The target is the molybdopterin synthase sulfur carrier subunit from Planctomycetota.

Target sequence: MTFTVKLFAAMRDLAGSDTVEVELPDGTTVGDLRREIAKQIPLARTLLLRSNIAVNHEAAENEQPLQTADEVAVIPPVSGG

Starting nanobody, numbered sequentially along the chain: QVQLVESGGGLVQAGDSLRVSCAGSGFIFRLFGMGWFRQAPGKEREFVASITSRGRTNYADSVRGRFTISRDNAESMMYLQMNSLKPEDTAVYYCAALDFGGRPRTAPSEYDYWGQGTQVTVSS

Predicted complex (target, then binder):
């Protein structure tokens, strides 16, 4: 499975791109996707721990399985104030 | 910075109950799978129990029916209720969290974050 993961705000800034390409075996989860993003963008590791992953426009839990057609985005926290 | 802090360990008699707790910070607690491990002197760290973000639990055969893992996502806490304690349950108990994985895991090498441990001693 290959995902073009959408990146916003601080994630986009750290990645230097609006997207990151992630290839994962069939049967993998949102958590596995986070791990792969952290491998490709090591500086984003701490931000990923504090970010939601959206799958098809809904926040997803790490155990949620991914499907080939899923739309995936990283939604970093927004600072108040 | 991810931190896991265990508390609630102590010395108890065989047959007693004890509840240990783990406080997590530095990550969105509700999104991560977590587990309890233990290590007796001279032995390798072994799986005790795990809990997914949605609350599904898994137990080692040696503790099934006696121990209950739970989580309180609003308070960022995980618990292990240990009933009918035996001397062989004597160990340092460790809280662990997966770095990003979502599936329950039983191997210590698959957990990336660890607490410092809390000692549980069960006297006969």
């Amino acid at each position: 499975m290959t995902f073009t993961v959408k990146l916003f705000a601080a994630m986009r800034d750290l990645a230097g791109s609006d997207t990151v390409e992630v290839e994962l075996p069939d049967g993998t989860t949102v958590g596995d996707l986070r791990r792969e993003i952290a491998k490709q963008i090591p500086l984003a590791r701490t931000l990923l721990l504090r970010s939601n992953i959206a799958v098809n426009h809904e926040a997803a839990e790490n155990e949620q399985p991914l499907q080939t057609a899923d739309e995936v985005a990283v939604i970093p926290p927004v600072s108040g104030g | 910075q991810v931190q896991l802090v265990e508390s609630g360990g102590g010395l108890v008699q065989a047959g007693d109950s004890l509840r240990v707790s783990c406080a997590g910070s530095g990550f969105i607690f509700r999104l991560f799978g977590m587990g309890w491990f233990r290590q007796a002197p001279g032995k390798e760290r072994e799986f005790v129990a795990s809990i997914t973000s949605r609350g599904r639990t898994n137990y080692a055969d040696s503790v099934r029916g006696r121990f209950t893992i739970s989580r309180d996502n609003a308070e960022s806490m995980m618990y292990l209720q240990m009933n009918s304690l035996k001397p062989e349950d004597t160990a340092v108990y460790y809280c662990a969290a997966l770095d990003f994985g979502g599936r329950p895991r039983t191997a210590p090498s698959e957990y990336d974050y660890w607490g410092q441990g809390t000692q549980v001693t069960v006297s006969s």

All structures and binding effects described here are computed predictions, not measurements.

## Candidate 1: F27H + F32N + D99G

In the binder's CDR1, Phe27 and Phe32 pack against the target's Leu49, while Asp99 in CDR3 forms a salt bridge with target Arg45. With these changes in place, predicted binding falls. No reliable pose emerges, so the new contacts are unknown. Polar replacements probably cover a leucine poorly, though the loss of the acid could also contribute.

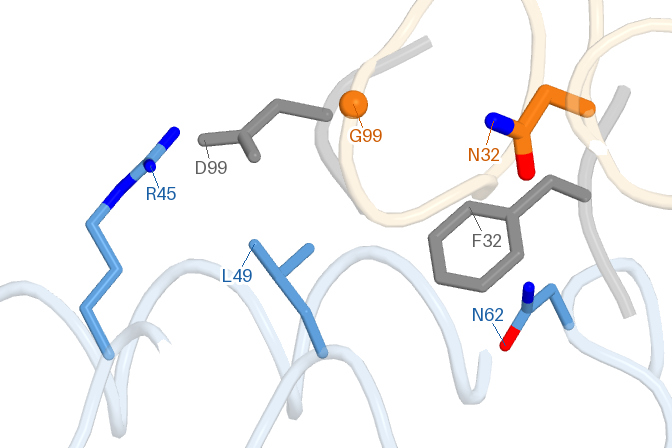
F32N and D99G near target Arg45, Leu49 and Asn62, with old side chains in gray, new ones in orange and target residues in blue. Only one of the repeated predictions is pictured each time, with dashes for its possible hydrogen bonds; the text counts only contacts that most of the models share.

## Candidate 2: I28V + F32E + F100I

Binder Ile28 makes a backbone-to-backbone hydrogen bond with target Leu49 and rests against Arg50, Ser51 and Asn52. The binder's Phe32 touches Leu49, and its Phe100 lies across target Arg34, Arg35, Ala38, Arg45 and Leu49. Given these changes, modelled binding drops, and the pose is uncertain. Losing two rings and putting a charge beside the leucine may weaken the nonpolar packing.

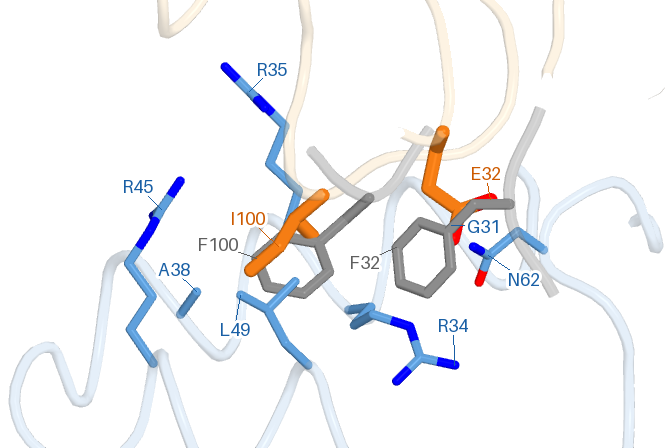
F100I and F32E with target Arg34, Arg35, Arg45 and Leu49.

## Candidate 3: R30D + F100I + G101T

Binder Arg30 hydrogen-bonds to target Asn52. In CDR3, Phe100 covers the target's helical arginines and Gly101 grazes target Gly31, Arg35 and Asn62. Once these changes are made, the binder is expected to grip far more loosely than the working design. It finds no dependable pose. The charge reversal, the lost ring or a stiffer loop could each be responsible.

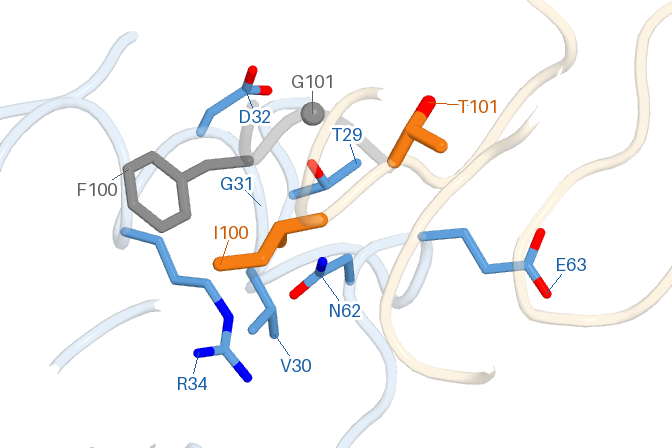
F100I and G101T, overlaid on the earlier pose, near target Gly31, Arg34 and Asn62.

## Candidate 4: S53I + G102V + Y113S

Ser53 in CDR2 hydrogen-bonds to target Glu61 and Glu63. The binder's Gly102 brushes target Thr29, Gly31, Asn62 and Glu63, and its Tyr113 packs on Leu49. Predicted binding falls sharply, leaving no trustworthy pose. Isoleucine may crowd the acidic loop, while serine is probably too small to cover the leucine as tyrosine does.

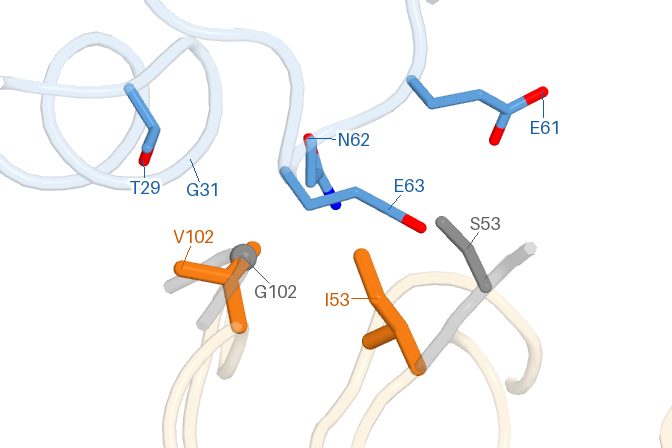
G102V and S53I beside target Glu61, Asn62 and Glu63.

## Candidate 5: T52I + D99T + G102I

Binder Thr52 packs against target Glu63 and hydrogen-bonds to it. The binder's Asp99 pairs with target Arg45, and its Gly102 only skims the surface around Asn62. Given these changes, computed binding rises, and this becomes the working design.

The new Ile102 packs on target Asn62 and Glu63, but Ile52 scarcely reaches Glu63 and Thr99 has no consistent partner. Binder Arg54 also loses its salt bridge to target Glu61. Added packing may outweigh the lost polar bonds, but no single change can be credited.

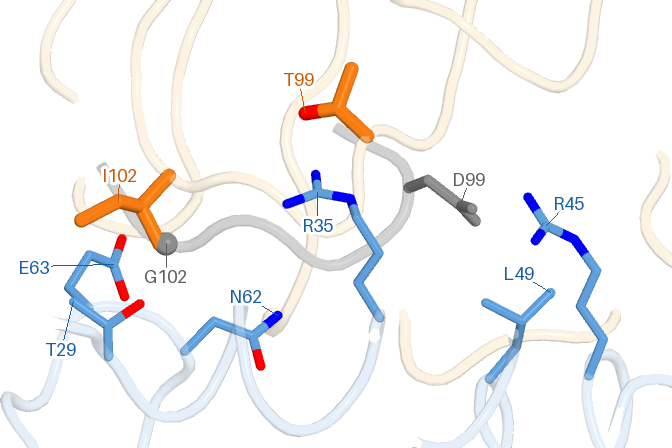
G102I and D99T with target Arg45, Asn62 and Glu63.

## Candidate 6: F27Y + S53Y + F100Y

Binder Phe27 touches target Leu49, and binder Ser53 now hydrogen-bonds to Glu63 alone. Phe100 of CDR3 packs on target Arg34, Arg35, Arg45 and Leu49. With three tyrosines in their place, the modelled grip is much looser, and the pose is unresolved. Two changes add only a hydroxyl, so the large increase in bulk at position 53 is a plausible suspect.

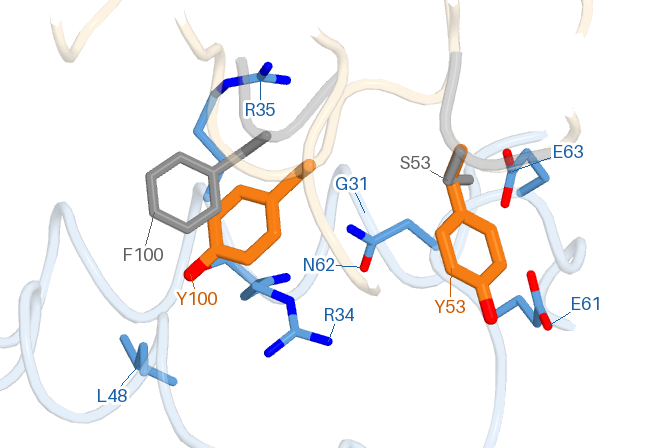
F100Y and S53Y, overlaid on the earlier pose, near target Arg34, Arg35, Glu61 and Glu63.

## Candidate 7: R30I

Arg30 in CDR1 hydrogen-bonds to Asn52 on a target strand. With R30I in place, predicted binding falls steeply and no credible pose remains. This lone change implicates position 30 directly. Like the aspartate tried earlier, isoleucine lacks arginine's reach and its hydrogen-bond donors, which may help position the loop.

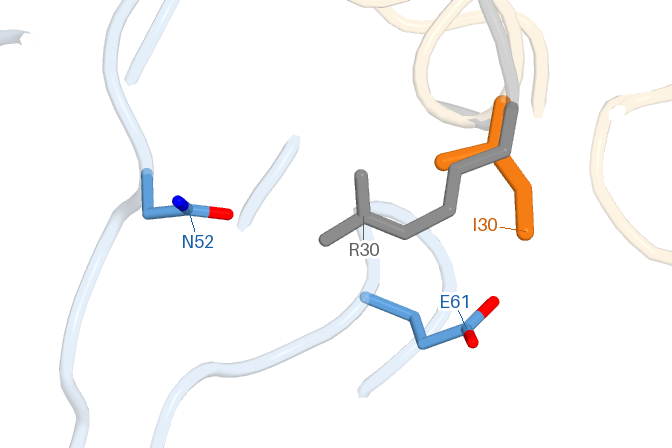
R30I, overlaid on the earlier pose, beside target Asn52 and Glu61.

## Candidate 8: T99E + F100Y + I102V

In CDR3, Thr99 has no steady contact, Phe100 lies against the target's arginines and Leu49, and Ile102 packs on target Asn62 and Glu63. Given these changes, computed binding drops a long way. Glutamate might seem a natural partner for target Arg45, but there is no reliable pose to show such a pairing, and the contacts leave the loss unexplained.

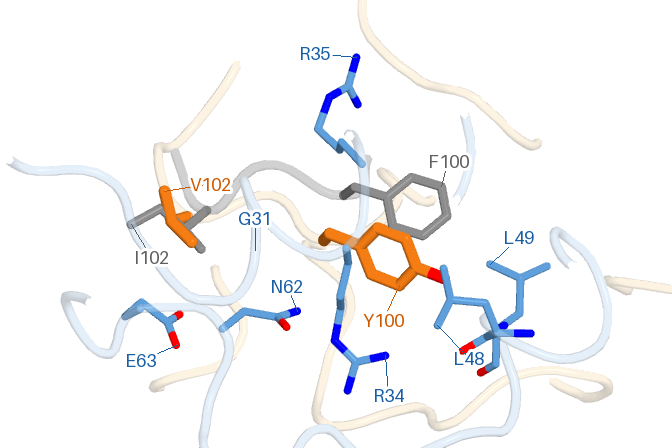
F100Y and I102V with target Arg34, Arg35, Asn62 and Glu63.

## Candidate 9: G26R + F27I + F32T

Binder Gly26 lightly touches target Leu49 and Arg50. The binder's Phe27 packs on Leu49, and its Phe32 on both Leu49 and target Arg34. Once these changes are made, the binder is expected to hold far more weakly, with no settled pose. Two rings leave the leucine and a positive charge arrives near target Arg50, either of which could hurt.

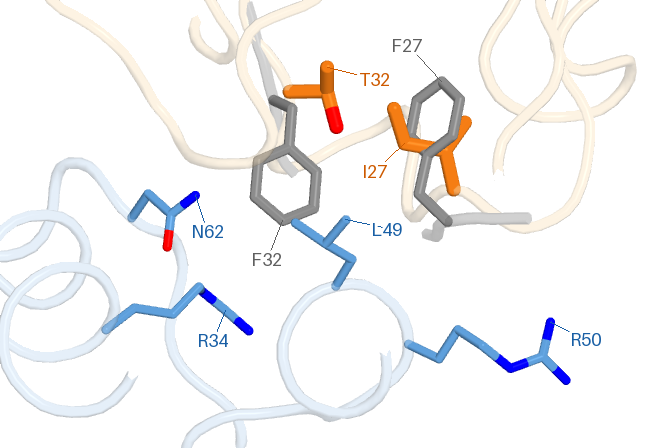
F32T and F27I, overlaid on the earlier pose, near target Arg34, Leu49 and Arg50.

## Candidate 10: G26V + I52Y + I102E

Binder Gly26 grazes target Leu49 and Arg50. The binder's Ile52 just reaches target Glu63, while its Ile102 packs on Asn62 and Glu63. Predicted binding falls heavily, and the placement is uncertain. Repulsion between the new glutamate and target Glu63 is one likely cause, and crowding by the larger side chains is another.

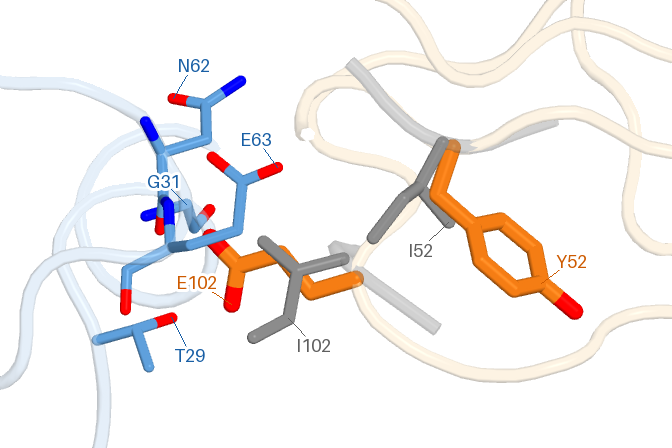
I102E and I52Y, overlaid on the earlier pose, beside target Asn62 and Glu63.

## Candidate 11: I28M + L98D + G101S

Binder Ile28 bonds through its backbone to target Leu49 and packs on Arg50 and Ser51. In CDR3, Leu98 also contacts Leu49, and Gly101 brushes target Arg35. Given these changes, modelled binding drops sharply, without a dependable pose. Methionine could keep the backbone bond, so burying an aspartate against the leucine seems the likelier problem.

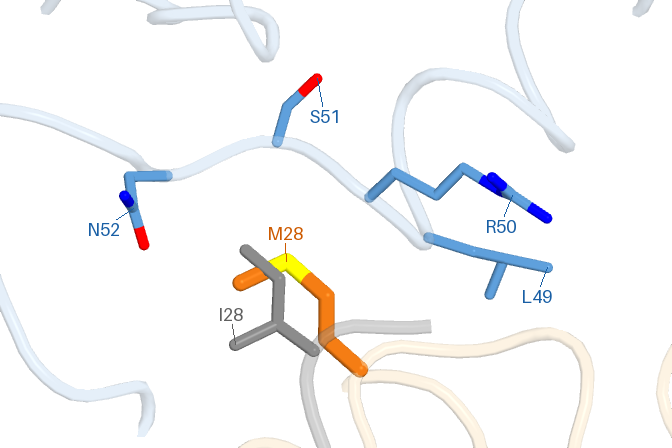
I28M with target Leu49, Arg50, Ser51 and Asn52.

## Candidate 12: F32H

Binder Phe32 packs on target Arg34 and Leu49. Once F32H is made, the predicted grip is far looser than the working design's, and no convincing pose forms. Histidine keeps a flat ring, but a smaller and more polar one. The site probably needs a large hydrophobic face, which also fits the losses in candidates carrying asparagine, glutamate or threonine here.

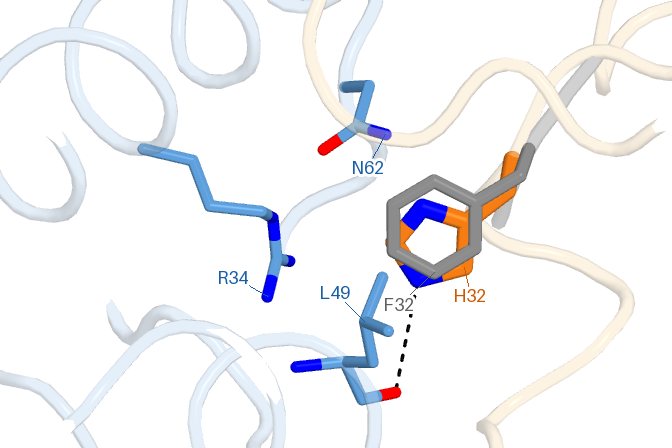
F32H among target Arg34, Leu49 and Asn62.

## Candidate 13: L31N + I52T + F100P

The backbone of binder Leu31 hydrogen-bonds to target Asn62. The binder's Ile52 skims target Glu63, and its Phe100 covers the arginines and Leu49. With these changes in place, computed binding falls greatly and the pose is lost. Thr52 merely restores the starting residue, so suspicion rests on Asn31 and especially on proline, which removes a ring and constrains CDR3.

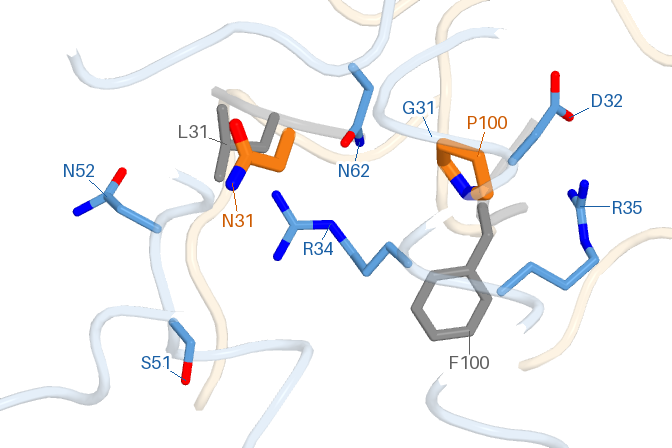
F100P and L31N, overlaid on the earlier pose, near target Arg34, Arg35 and Asn62.

## Candidate 14: G26N + T99H + I102V

Binder Gly26 sits at the edge of target Leu49 and Arg50. In CDR3, Thr99 has no regular partner and Ile102 rests on target Asn62 and Glu63. Given these changes, predicted binding drops steeply, with no reliable pose. So few contacts are at stake that they explain little, and altered loop shape is only a guess.

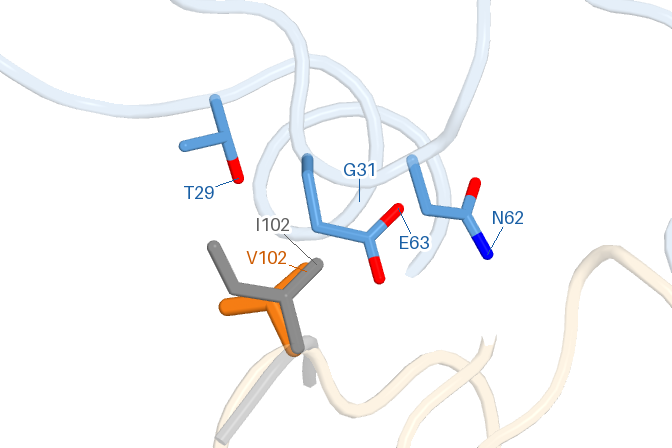
I102V with target Thr29, Gly31, Asn62 and Glu63.

## Candidate 15: I52T + S53G + I102G

All three binder positions face target Glu63: Ile52 grazes it, Ser53 hydrogen-bonds to it, and Ile102 packs on it and on Asn62. Once these changes are made, the binder is expected to grip far more tightly, and this becomes the working design.

Thr52 regains its hydrogen bond to target Glu63, Gly53 bonds to that residue through its backbone, and Gly102 touches it only lightly. Smaller residues may let CDR2 settle against the acidic loop. Two changes are reversions, leaving only S53G and D99T different from the start, so the packing of Ile102 appears dispensable.

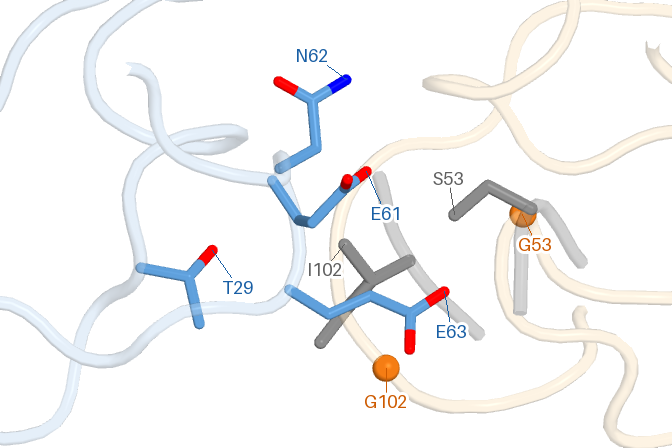
S53G and I102G beside target Glu61, Asn62 and Glu63.

## Candidate 16: F32N + L98M + F100Q

The binder's Phe32 packs on target Arg34 and Leu49, and its Leu98 on Leu49. Binder Phe100 now lies against target Gly31, Arg34 and Arg35. With these changes in place, modelled binding falls sharply, and the pose is undetermined. Two amides probably cannot replace the broad nonpolar faces of the rings.

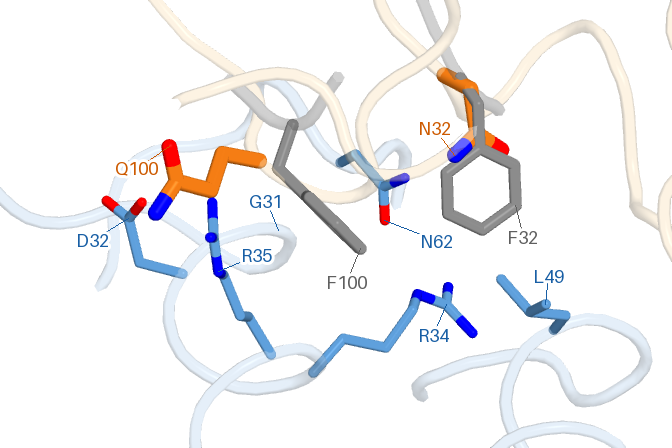
F100Q and F32N with target Gly31, Arg34, Arg35 and Leu49.

## Candidate 17: L31Q + R54Y + Y113I

Binder Leu31 makes a backbone hydrogen bond to target Asn62. Arg54 of CDR2 packs on target Glu61 and Glu63, holding the latter with a salt bridge and a backbone hydrogen bond, while binder Tyr113 contacts Leu49. Given these changes, predicted binding drops heavily, leaving no clear pose. Removing a positive charge from beside two glutamates may be costly, as may losing the ring by the leucine.

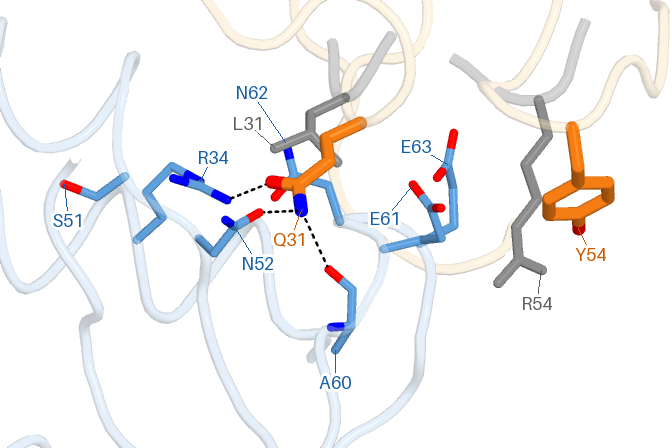
L31Q and R54Y near target Glu61, Asn62 and Glu63.

## Candidate 18: F100Y

Binder Phe100 packs on Gly31, Arg34 and Arg35 of a target helix. Once F100Y is made, the binder is expected to grip more tightly than the working design, and the change is kept.

Tyr100 touches the same three residues, and binder Ile28 regains its packing on target Asn52. The hydroxyl may suit these polar surroundings, though no new hydrogen bond from it accounts for the gain. The losses in candidates 6 and 8, which also carry F100Y, probably reflect their other changes or the different design they build on.

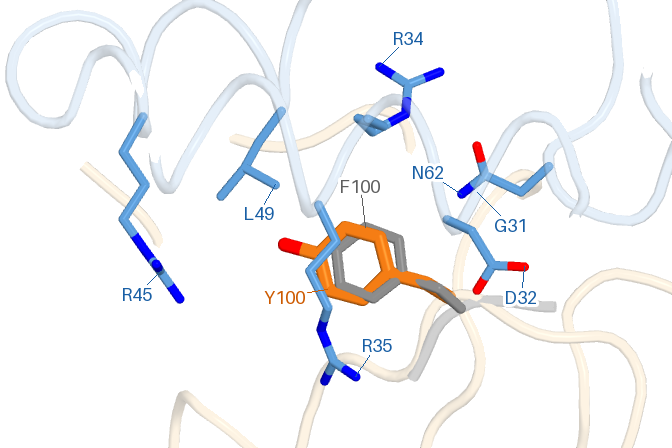
F100Y with target Gly31, Arg34 and Arg35.

## The resulting design

Candidate 18 is the best overall. It differs from the start by S53G + D99T + F100Y, has a confidently modelled interface and is predicted to bind far better.

Final sequence: QVQLVESGGGLVQAGDSLRVSCAGSGFIFRLFGMGWFRQAPGKEREFVASITGRGRTNYADSVRGRFTISRDNAESMMYLQMNSLKPEDTAVYYCAALTYGGRPRTAPSEYDYWGQGTQVTVSS

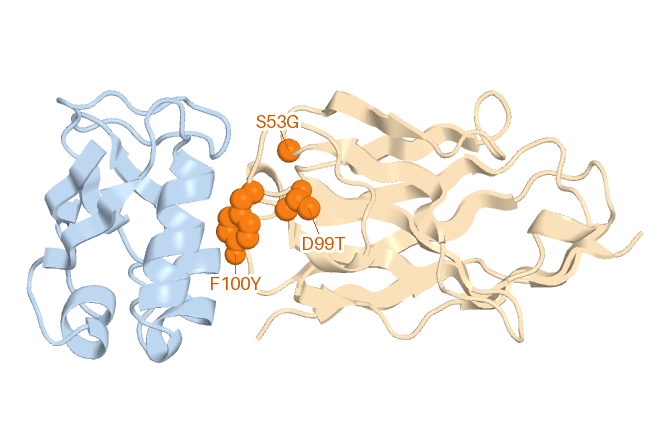
The final complex, with the target in pale blue, the binder in pale orange and side chains that differ from the start as orange spheres.

## What this target wants from a binder

The predictions favor a hydrophobic cluster around target Leu49, supplied by binder Phe27, Phe32, Leu98 and Tyr113, with Ile28 adding a backbone hydrogen bond. The evidence is firmest for Phe32, where even histidine is poorly tolerated. Against target Gly31, Arg34 and Arg35, they favor an aromatic residue at binder position 100, with tyrosine ahead of phenylalanine in the final setting.

The target's Glu61 to Glu63 loop is held by backbone hydrogen bonds and packing from binder Leu31 and Arg54. The best models keep the nearby binder residues small: Thr52, Gly53 and Gly102. Target Arg45 ends up with a salt bridge to binder Asp112 and a hydrogen bond to Tyr113, so position 99 need not be acidic. Binder Arg30 is worth keeping, although its bond to target Asn52 is not among the final model's main contacts.

The predictions argue against polar or charged replacements around target Leu49, bulk at binder position 53, an acid facing target Glu63 and loss of the ring at binder position 100. These warnings rest mostly on combined changes, so they are less certain than the lessons from R30I, F32H and F100Y.